The target is an acetyltransferase from Secundilactobacillus oryzae, and the binder is a 75-residue minibinder.

Target sequence: MTSQVLGIVLRKTGELIGCVGLYERMQDSGEPDANGRELGYMLSESAWSNGYMTEATAAIIRFAFEELRLERLYASCFEENLASMRILEKNGFQFVGQMTHSPIALFQPGQTEFFFELAFSDWQKSEKH

Starting binder sequence: PLNIFIFEFELEEGDTVDELVEEALSMVEGNYKVLDVSVTQQGNIVVITITAVDPDEDDDGDLILIFIIRMRRRN

Co-folded model of the target and the binder:
């Protein structure tokens, strides 16, 4: 299985304004998920306000489902990251749960993380119409 | 938008570059119209770059989308 990253470049300037990646995820069994990937992105501030990341996220979702033949995509964002949440919602991700990290956690202590999923069957139904 | 697919393969004994190109094309041709294919090789690393467009969209948007795909051999 491979790692896939989508770089987003403005045609006029050649500026790299963000990226979206598909990452291996581990199941509760400890085995890698062969049919699902986690989606994550790194964004410049300028990318948030123009719909570019929503468009780019749609493109990597299509690649994931149609070329990689995945069955489900997973994503998460912390509750304060409203831009990320809106990108996921605009692309049809469904909220499935949340977790508040321990106040003594090494990473993001006390922060609430929202979890999202997108099934191929739901994506396929919404693609045309 | 214009789509650029960059496939990185590690070449093994018995592999041919033509076979790797066919594998990369098979992942793109189902949903995209291929405009160009280029191949570079440094040692055992073969990089295949495929330029393509979505046939259902005009190629006049603001973005170039660059997919970077590192391929792992099955054997």
């Amino acid at each position: 299985m491979t790692s896939q990253v989508l770089g987003i470049v403005l045609r006029k300037t050649g500026e790299l304004i963000g990226c979206v990646g598909l990452y291996e995820r581990m199941q509760d069994s400890g085995e890698p998920d062969a049919n699902g990937r986690e989606l994550g992105y790194m964004l410049s501030e300028s990318a948030w306000s123009n719909g570019y990341m929503t468009e780019a996220t749609a493109a990597i979702i299509r690649f994931a489902f149609e070329e990689l033949r995945l069955e489900r995509l997973y994503a998460s964002c912390f509750e304060e990251n409203l831009a990320s949440m809106r990108i996921l919602e605009k692309n049809g991700f469904q909220f499935v749960g949340q977790m508040t990290h321990s106040p003594i956690a090494l990473f993001q202590p006390g922060q609430t993380e929202f979890f999202f999923e997108l099934a191929f069957s739901d994506w396929q139904k919404s693609e045309k119409h | 938008p214009l789509n650029i697919f960059i496939f990185e393969f590690e070449l093994e004994e018995g592999d041919t570059v033509d076979e790797l190109v066919e594998e990369a094309l098979s992942m793109v041709e189902g949903n995209y119209k291929v405009l160009d294919v280029s191949v570079t090789q440094q040692g055992n690393i073969v990089v295949i770059t495929i330029t393509a467009v979505d046939p259902d969209e005009d190629d006049d948007g603001d973005l170039i989308l660059i997919f970077i795909i590192r391929m792992r051999r099955r054997n």

Nothing here was tested at the bench: the structures and every effect on binding are a model's predictions.

Carrying Met27Val and Leu63Pro, the binder is predicted to bind far worse than the starting sequence, which remains the working design. Met27, on the binder's first helix, only grazes the target's Phe63, Glu67 and Leu68. Leu63, on its fourth strand, packs against the target's Ile8, Tyr52 and Glu55. With both replacements the model finds no reliable placement on the target. Proline cannot donate a backbone hydrogen bond and fits poorly in a strand, so it is the likelier culprit, though the pair was not separated.

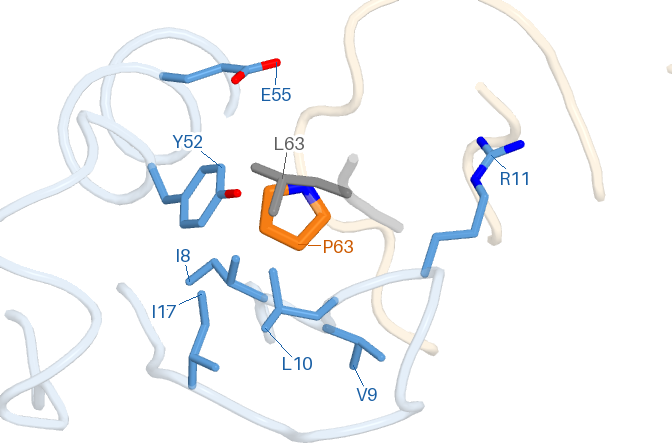
Close-up of Leu63Pro laid onto the earlier design's pose, with the old side chain in gray, the new one in orange and target residues, including Ile8, Tyr52 and Glu55, in blue. The close-ups each come from a single predicted structure, whose polar contacts are dashed; the text follows the consensus of the predictions, so the two can differ.

Seemingly, the predicted affinity of the Gln42Ser, Phe67Arg variant for the target is lower than that of the working design, which stays unchanged. The binder's Gln42, on strand 2, has no steady target contact to lose. Phe67, on strand 4, packs on the target's Leu6, Ala59 and Phe63. The variant has no dependable predicted pose, perhaps because arginine brings a charge into a greasy, partly aromatic site.

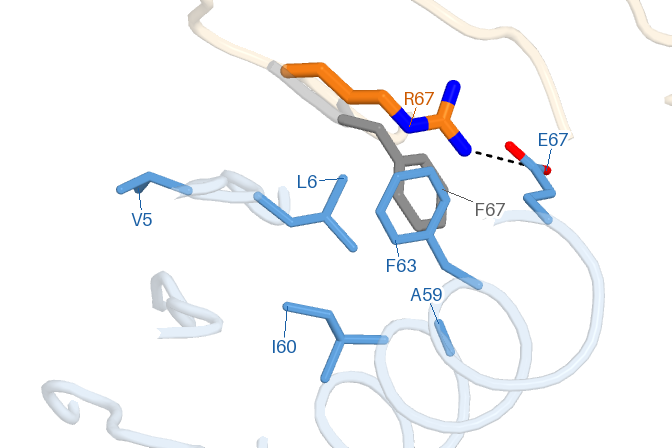
Close-up of Phe67Arg, with the target's Leu6, Ala59, Ile60, Phe63 and Glu67 among the residues drawn.

The next variant changes one residue, Phe67Leu, and is predicted to bind the target less strongly than the working design, so phenylalanine stays. This replacement keeps the binder's side chain hydrophobic, yet the predicted placement beside the target's Leu6, Ala59 and Phe63 is lost. Leucine is smaller and has no ring, which suggests that grease alone is not enough here and that an aromatic side chain matters.

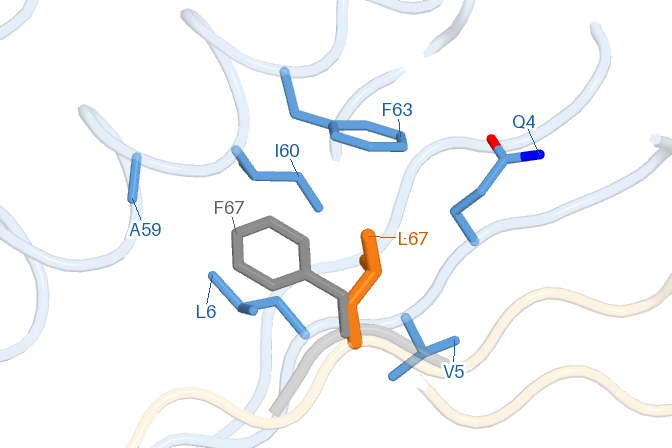
Close-up of Phe67Leu, with the target's Leu6, Ala59, Ile60 and Phe63 among the residues drawn.

Carrying Leu65Ile and Ile66Met, the binder is predicted to bind far worse than the working design, and neither replacement is kept. Both positions lie on the binder's fourth strand. Leu65 packs on the target's Leu6, while Ile66 makes a backbone-to-backbone hydrogen bond with the target's Gly7. The variant gives no trustworthy pose. All four side chains involved are hydrophobic, so the contacts do not explain so large a loss, nor say which replacement causes it.

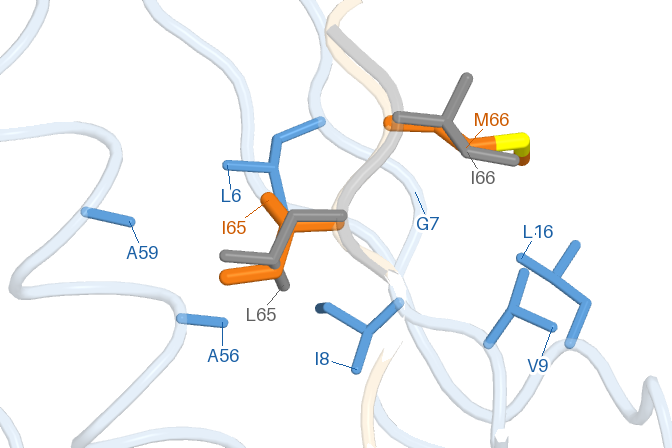
Close-up of Leu65Ile and Ile66Met, with the target's Leu6, Gly7, Ile8, Val9 and Ala56 among the residues drawn.

Seemingly, the Leu63Phe, Ile64Val variant's predicted affinity for the target is lower than that of the working design, which again carries forward unaltered. The binder's Leu63 packs on the target's Ile8, Tyr52 and Glu55; its neighbor Ile64 packs on the target's Arg11 and shares a backbone hydrogen bond with Val9. With the two replacements, the model cannot place the binder convincingly. Phenylalanine is bulkier than leucine and may fit less well, but valine's smaller side chain could also contribute.

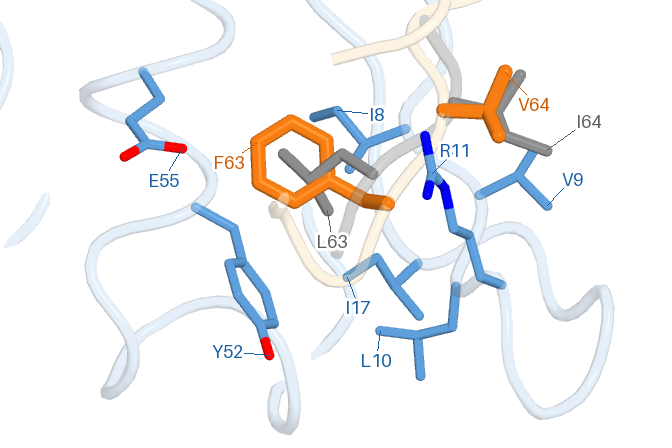
Close-up of Leu63Phe and Ile64Val, with the target's Ile8, Val9, Arg11, Tyr52 and Glu55 among the residues drawn.

The variant with Asp62Leu and Leu65Glu is predicted to bind the target far less strongly than the working design, so both original residues remain. Asp62, in the binder's loop before strand 4, packs on and hydrogen-bonds to the target's Tyr52, and its backbone pairs with that of Arg11. Leu65 packs on the target's Leu6. Together the replacements remove a charge from the polar edge and put one beside a hydrophobic residue, a plausible reason for the loss of a credible pose.

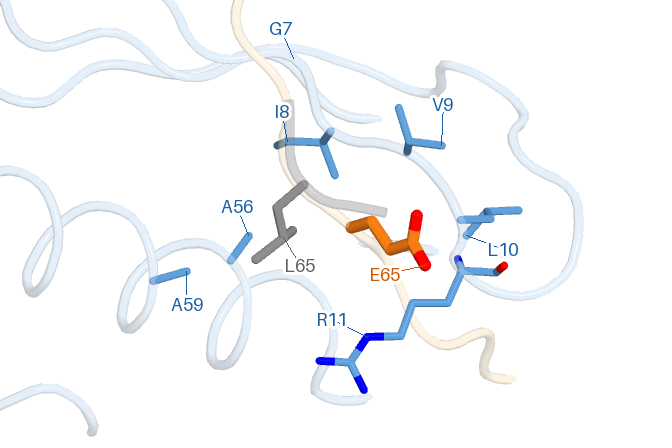
Close-up of Leu65Glu, with the target's Gly7, Ile8, Val9, Ala56 and Ala59 among the residues drawn.

Carrying Phe67Arg and Ile69Leu, the binder is predicted to bind worse than the working design, which is retained. Phe67 packs on the target's Leu6, Ala59 and Phe63, and Ile69, farther along the same binder strand, packs on the target's Gln4 and Phe63. No firm placement survives in the model. Arginine's charge again looks unsuited to the hydrophobic site; the milder Ile69Leu replacement cannot be judged from this pair.

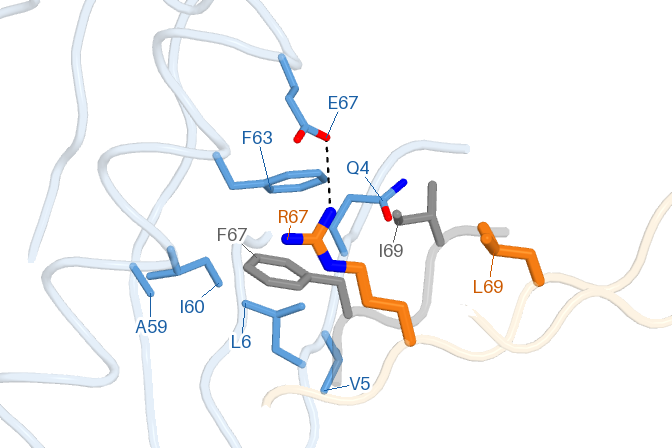
Close-up of Phe67Arg and Ile69Leu, with the target's Gln4, Leu6, Ala59, Ile60 and Phe63 among the residues drawn.

Seemingly, the predicted affinity of the Ile66Met, Arg70Asn variant for the target is about the same as that of the working design, and the replacements are not adopted. Met66 keeps the binder's backbone hydrogen bond with the target's Gly7 and adds packing on Gly7 and Val9. At position 70, the backbone hydrogen bond with the target's Ser3 disappears, leaving only slight contact with Met1, Thr2 and Ser3. The gain and loss may offset each other.

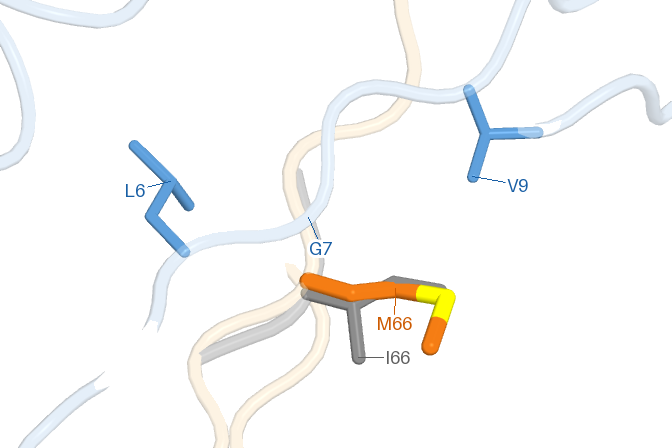
Close-up of Ile66Met, with the target's Leu6, Gly7 and Val9 drawn.

The Arg72Ala variant is predicted to bind the target about as strongly as the working design, which keeps its arginine. Arg72 sits in the loop after the binder's fourth strand, where it lightly touches the target's Met1 and Thr2. Alanine retains only a faint contact with Met1. So little is at stake in the original contact that removing most of the side chain plausibly costs almost nothing.

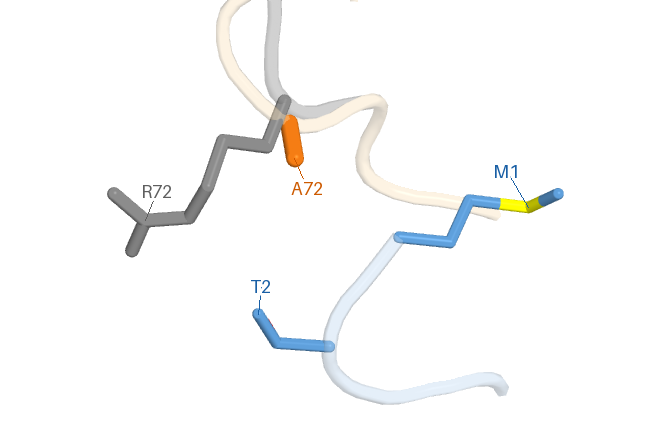
Close-up of Arg72Ala, with the target's Met1 and Thr2 drawn.

Carrying Leu2Thr and Asp62Ser, the binder is predicted to bind worse than the working design, so neither replacement enters it. The binder's Leu2 makes only slight contact with the target's Arg11. Asp62 does more, packing on and hydrogen-bonding to the target's Tyr52 while its backbone bonds to Arg11. The model does not settle on a pose for the variant. Serine is smaller and lacks aspartate's charge, which may weaken this polar corner, though Leu2Thr may share the blame.

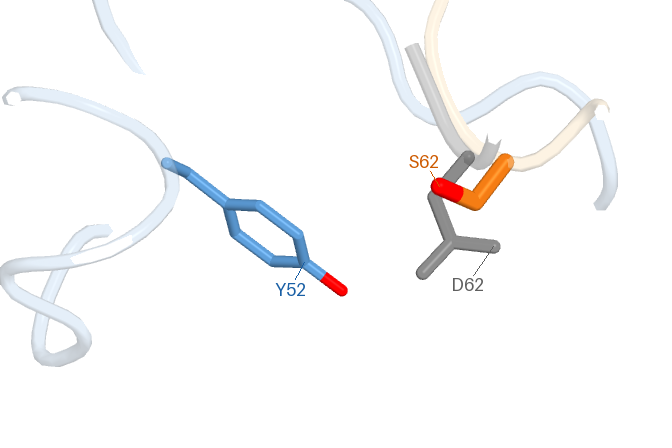
Close-up of Asp62Ser, with the target's Tyr52 drawn.

Seemingly, the Gly61Asp variant has about the same predicted affinity for the target as the working design, and Gly61 stays. This binder loop residue lightly touches the target's Arg11. Aspartate instead places its negative charge near the target's Glu55, which is also negative. That repulsion is unfavorable in principle, but the unchanged prediction suggests that it is weak or balanced by something the contacts do not show.

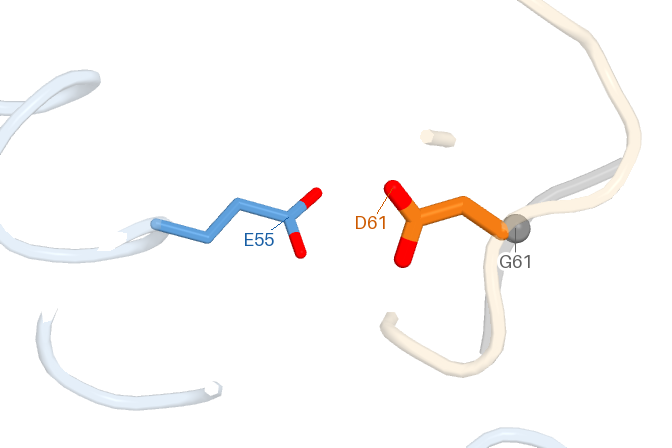
Close-up of Gly61Asp, with the target's Glu55 drawn.

The variant with Leu63Asn and Arg72Tyr is predicted to bind the target far less strongly than the working design, which is left as it was. Leu63 packs on the target's Ile8, Tyr52 and Glu55, whereas Arg72 only brushes Met1 and Thr2. With both replaced, there is no predicted pose to rely on. Asparagine is polar and a poor partner for Ile8, a likely contributor, but the effect of Arg72Tyr is not isolated.

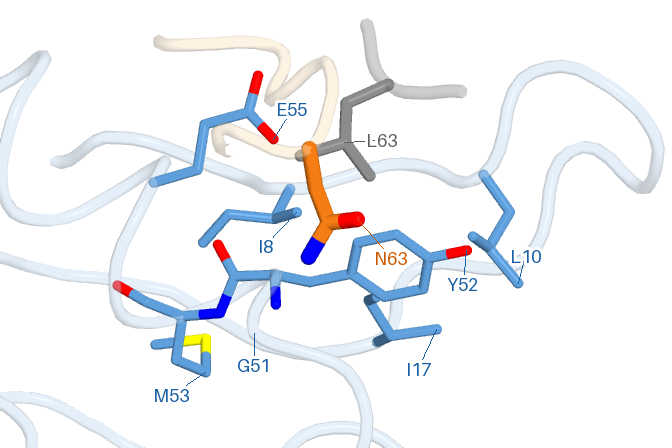
Close-up of Leu63Asn laid onto the earlier design's pose, with the target's Ile8, Leu10, Ile17, Tyr52 and Glu55 among the residues drawn.

Carrying Phe67Trp, the binder is predicted to bind better than the working design, and tryptophan is carried forward. Trp67 keeps the packing on the target's Leu6, Ala59 and Phe63 and extends it to Ile60. Its larger aromatic surface is a reasonable explanation. Elsewhere, the binder's Met27 now packs on the target's Phe63 and Glu67, while Phe5 loses its packing on Phe63, Asn31 its hydrogen bond to Glu67, and Asp62 its packing on Tyr52.

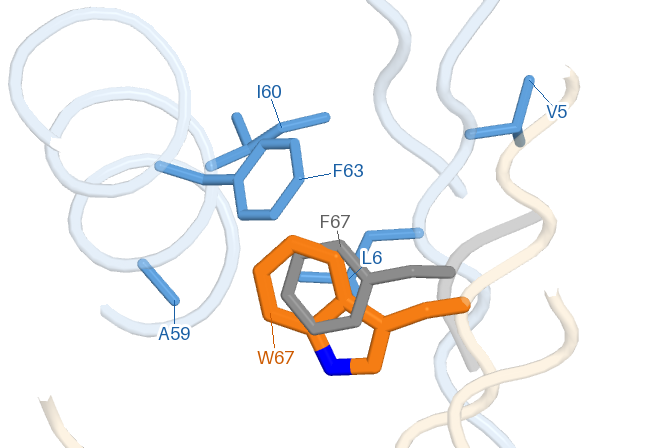
Close-up of Phe67Trp, with the target's Leu6, Ala59, Ile60 and Phe63 among the residues drawn.

Seemingly, the predicted affinity of the Met27Lys, Arg70Tyr variant for the target is far lower than that of the working design, which retains Met27, Arg70 and the new Trp67. Lys27 loses the packing on the target's Phe63 and only grazes Glu67. Tyr70 loses the backbone hydrogen bond with the target's Ser3. Some contacts appear elsewhere, including Asn31's hydrogen bond to Glu67, but evidently do not compensate. Exchanging methionine for a charged lysine beside Phe63 may be part of the cost.

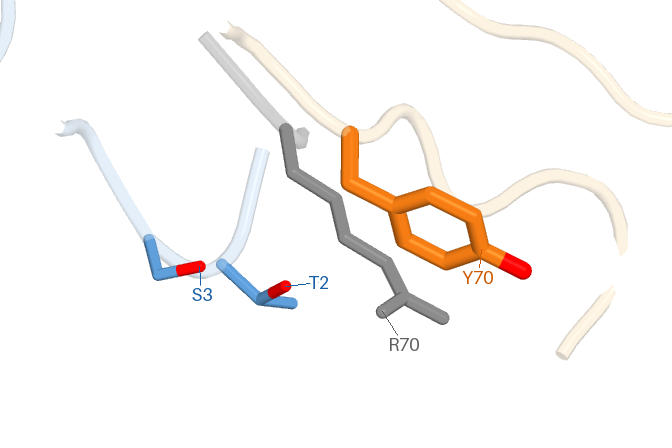
Close-up of Arg70Tyr, with the target's Thr2 and Ser3 drawn.

The Leu63Met, Ile66Arg variant is predicted to bind the target more strongly than the working design, so both replacements join Trp67. Met63 packs on the target's Ile8 and Tyr52, as leucine did, and also on Glu55. Arg66 preserves both the backbone hydrogen bond with the target's Gly7 and the packing on Val9. Methionine's longer, flexible side chain may help at position 63, but the gain cannot be divided between the two replacements.

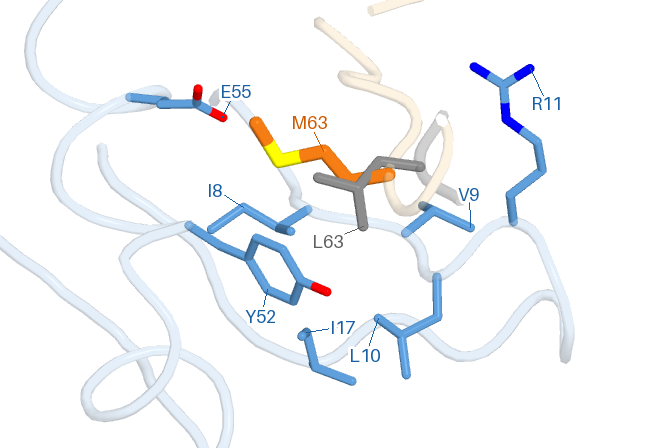
Close-up of Leu63Met, with the target's Ile8, Val9, Leu10, Tyr52 and Glu55 among the residues drawn.

Carrying Ser26Arg and Tyr32Val, the binder is predicted to bind far worse than the working design, which is unchanged. Ser26, on the binder's first helix, slightly touches the target's Glu67, and Tyr32, in the following loop, slightly touches Ala59. The variant lacks a convincing predicted pose. Such minor contacts do not explain such a large drop; an effect on the binder's own fold is possible, but unproven.

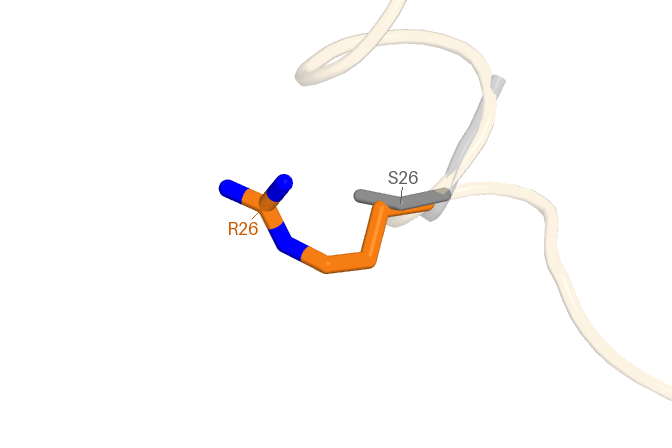
Close-up of Ser26Arg laid onto the earlier design's pose, with no target residue close enough to be drawn.

Seemingly, the Met63Leu, Trp67Phe variant's predicted affinity for the target is far lower than that of the working design, which keeps methionine and tryptophan. Met63 packs on the target's Ile8, Tyr52 and Glu55; Trp67 packs on Leu6, Ala59, Ile60 and Phe63. Restoring the two original side chains, with Arg66 still present, leaves no stable predicted placement. Lost hydrophobic surface at position 67 is a likely factor, though the pair does not show which residue matters more.

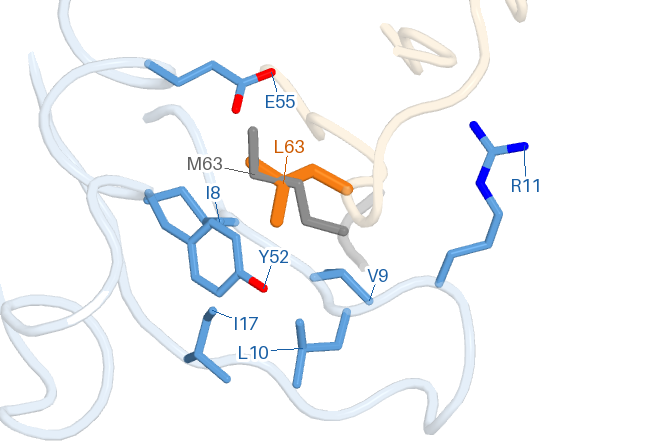
Close-up of Met63Leu, with the target's Ile8, Leu10, Ile17, Tyr52 and Glu55 among the residues drawn.

The variant with Leu65Trp and Arg70Glu is predicted to bind the target more strongly than the working design, and both replacements are taken up. Trp65 expands leucine's packing on the target's Leu6 to Ile8, Glu55, Ala56 and Ala59. Glu70 keeps the backbone hydrogen bond with Ser3. Nearby, Met63 gains packing on the target's Leu10 and Ile17 but loses it on Glu55. Tryptophan's broad surface plausibly helps, although Arg70Glu may contribute too.

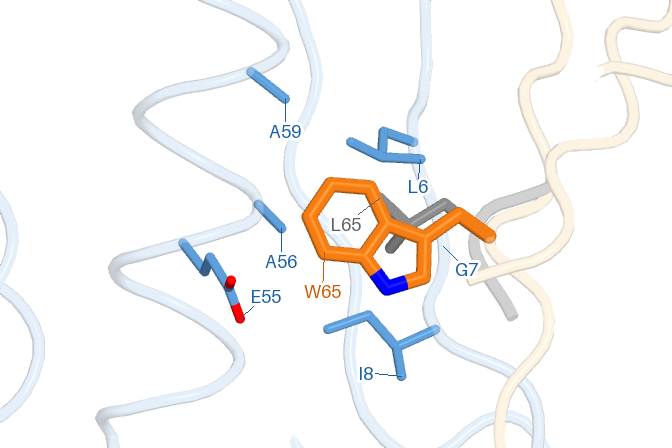
Close-up of Leu65Trp, with the target's Leu6, Ile8, Glu55, Ala56 and Ala59 among the residues drawn.

This last working design is the overall best, predicted to bind far better than the start. It combines Leu63Met, Leu65Trp, Ile66Arg, Phe67Trp and Arg70Glu.

Final binder sequence: PLNIFIFEFELEEGDTVDELVEEALSMVEGNYKVLDVSVTQQGNIVVITITAVDPDEDDDGDMIWRWIIEMRRRN

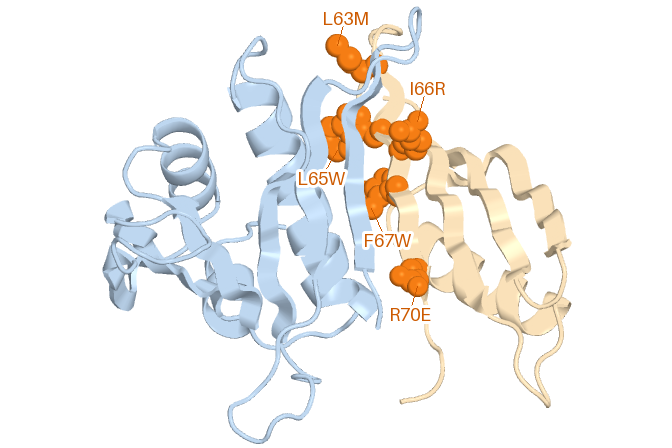
The whole final complex, with the target in pale blue, the binder in pale orange and the side chains that differ from the start as orange spheres.

For this target, the predictions favor a binder strand that hydrogen-bonds along the target's edge strand, from Ser3 to Val9, while its side chains cover the neighboring hydrophobic surface. Position 67 gives the clearest lesson: it wants a large aromatic residue against the target's Leu6, Ala59, Ile60 and Phe63. Tryptophan is favored over phenylalanine, while leucine does worse and arginine fares poorly in both pairs that include it. Position 65 also appears to favor tryptophan, with the caveat that it arrived alongside Arg70Glu; isoleucine and glutamate appear only in losing pairs.

Position 63 seems to suit a flexible hydrophobic side chain, best represented by methionine, near the target's Ile8, Leu10, Ile17 and Tyr52. Proline, asparagine and phenylalanine are poor bets there, though each was tried with a partner. Position 66 tolerates methionine or arginine in some settings, with the backbone bond to Gly7 kept in each. At position 70, glutamate is compatible with the best prediction, but its own contribution is unknown.

Away from the strand, it seems prudent to keep Met27 near the target's Phe63 and Asp62 beside Arg11, since every variant that changes either is predicted to be worse. Those changes all came in pairs, so that advice is tentative. Arg72 matters little when replaced by alanine. Above all, the predictions favor broad hydrophobic side chains over the target's greasy patch, and caution against putting charge at position 67.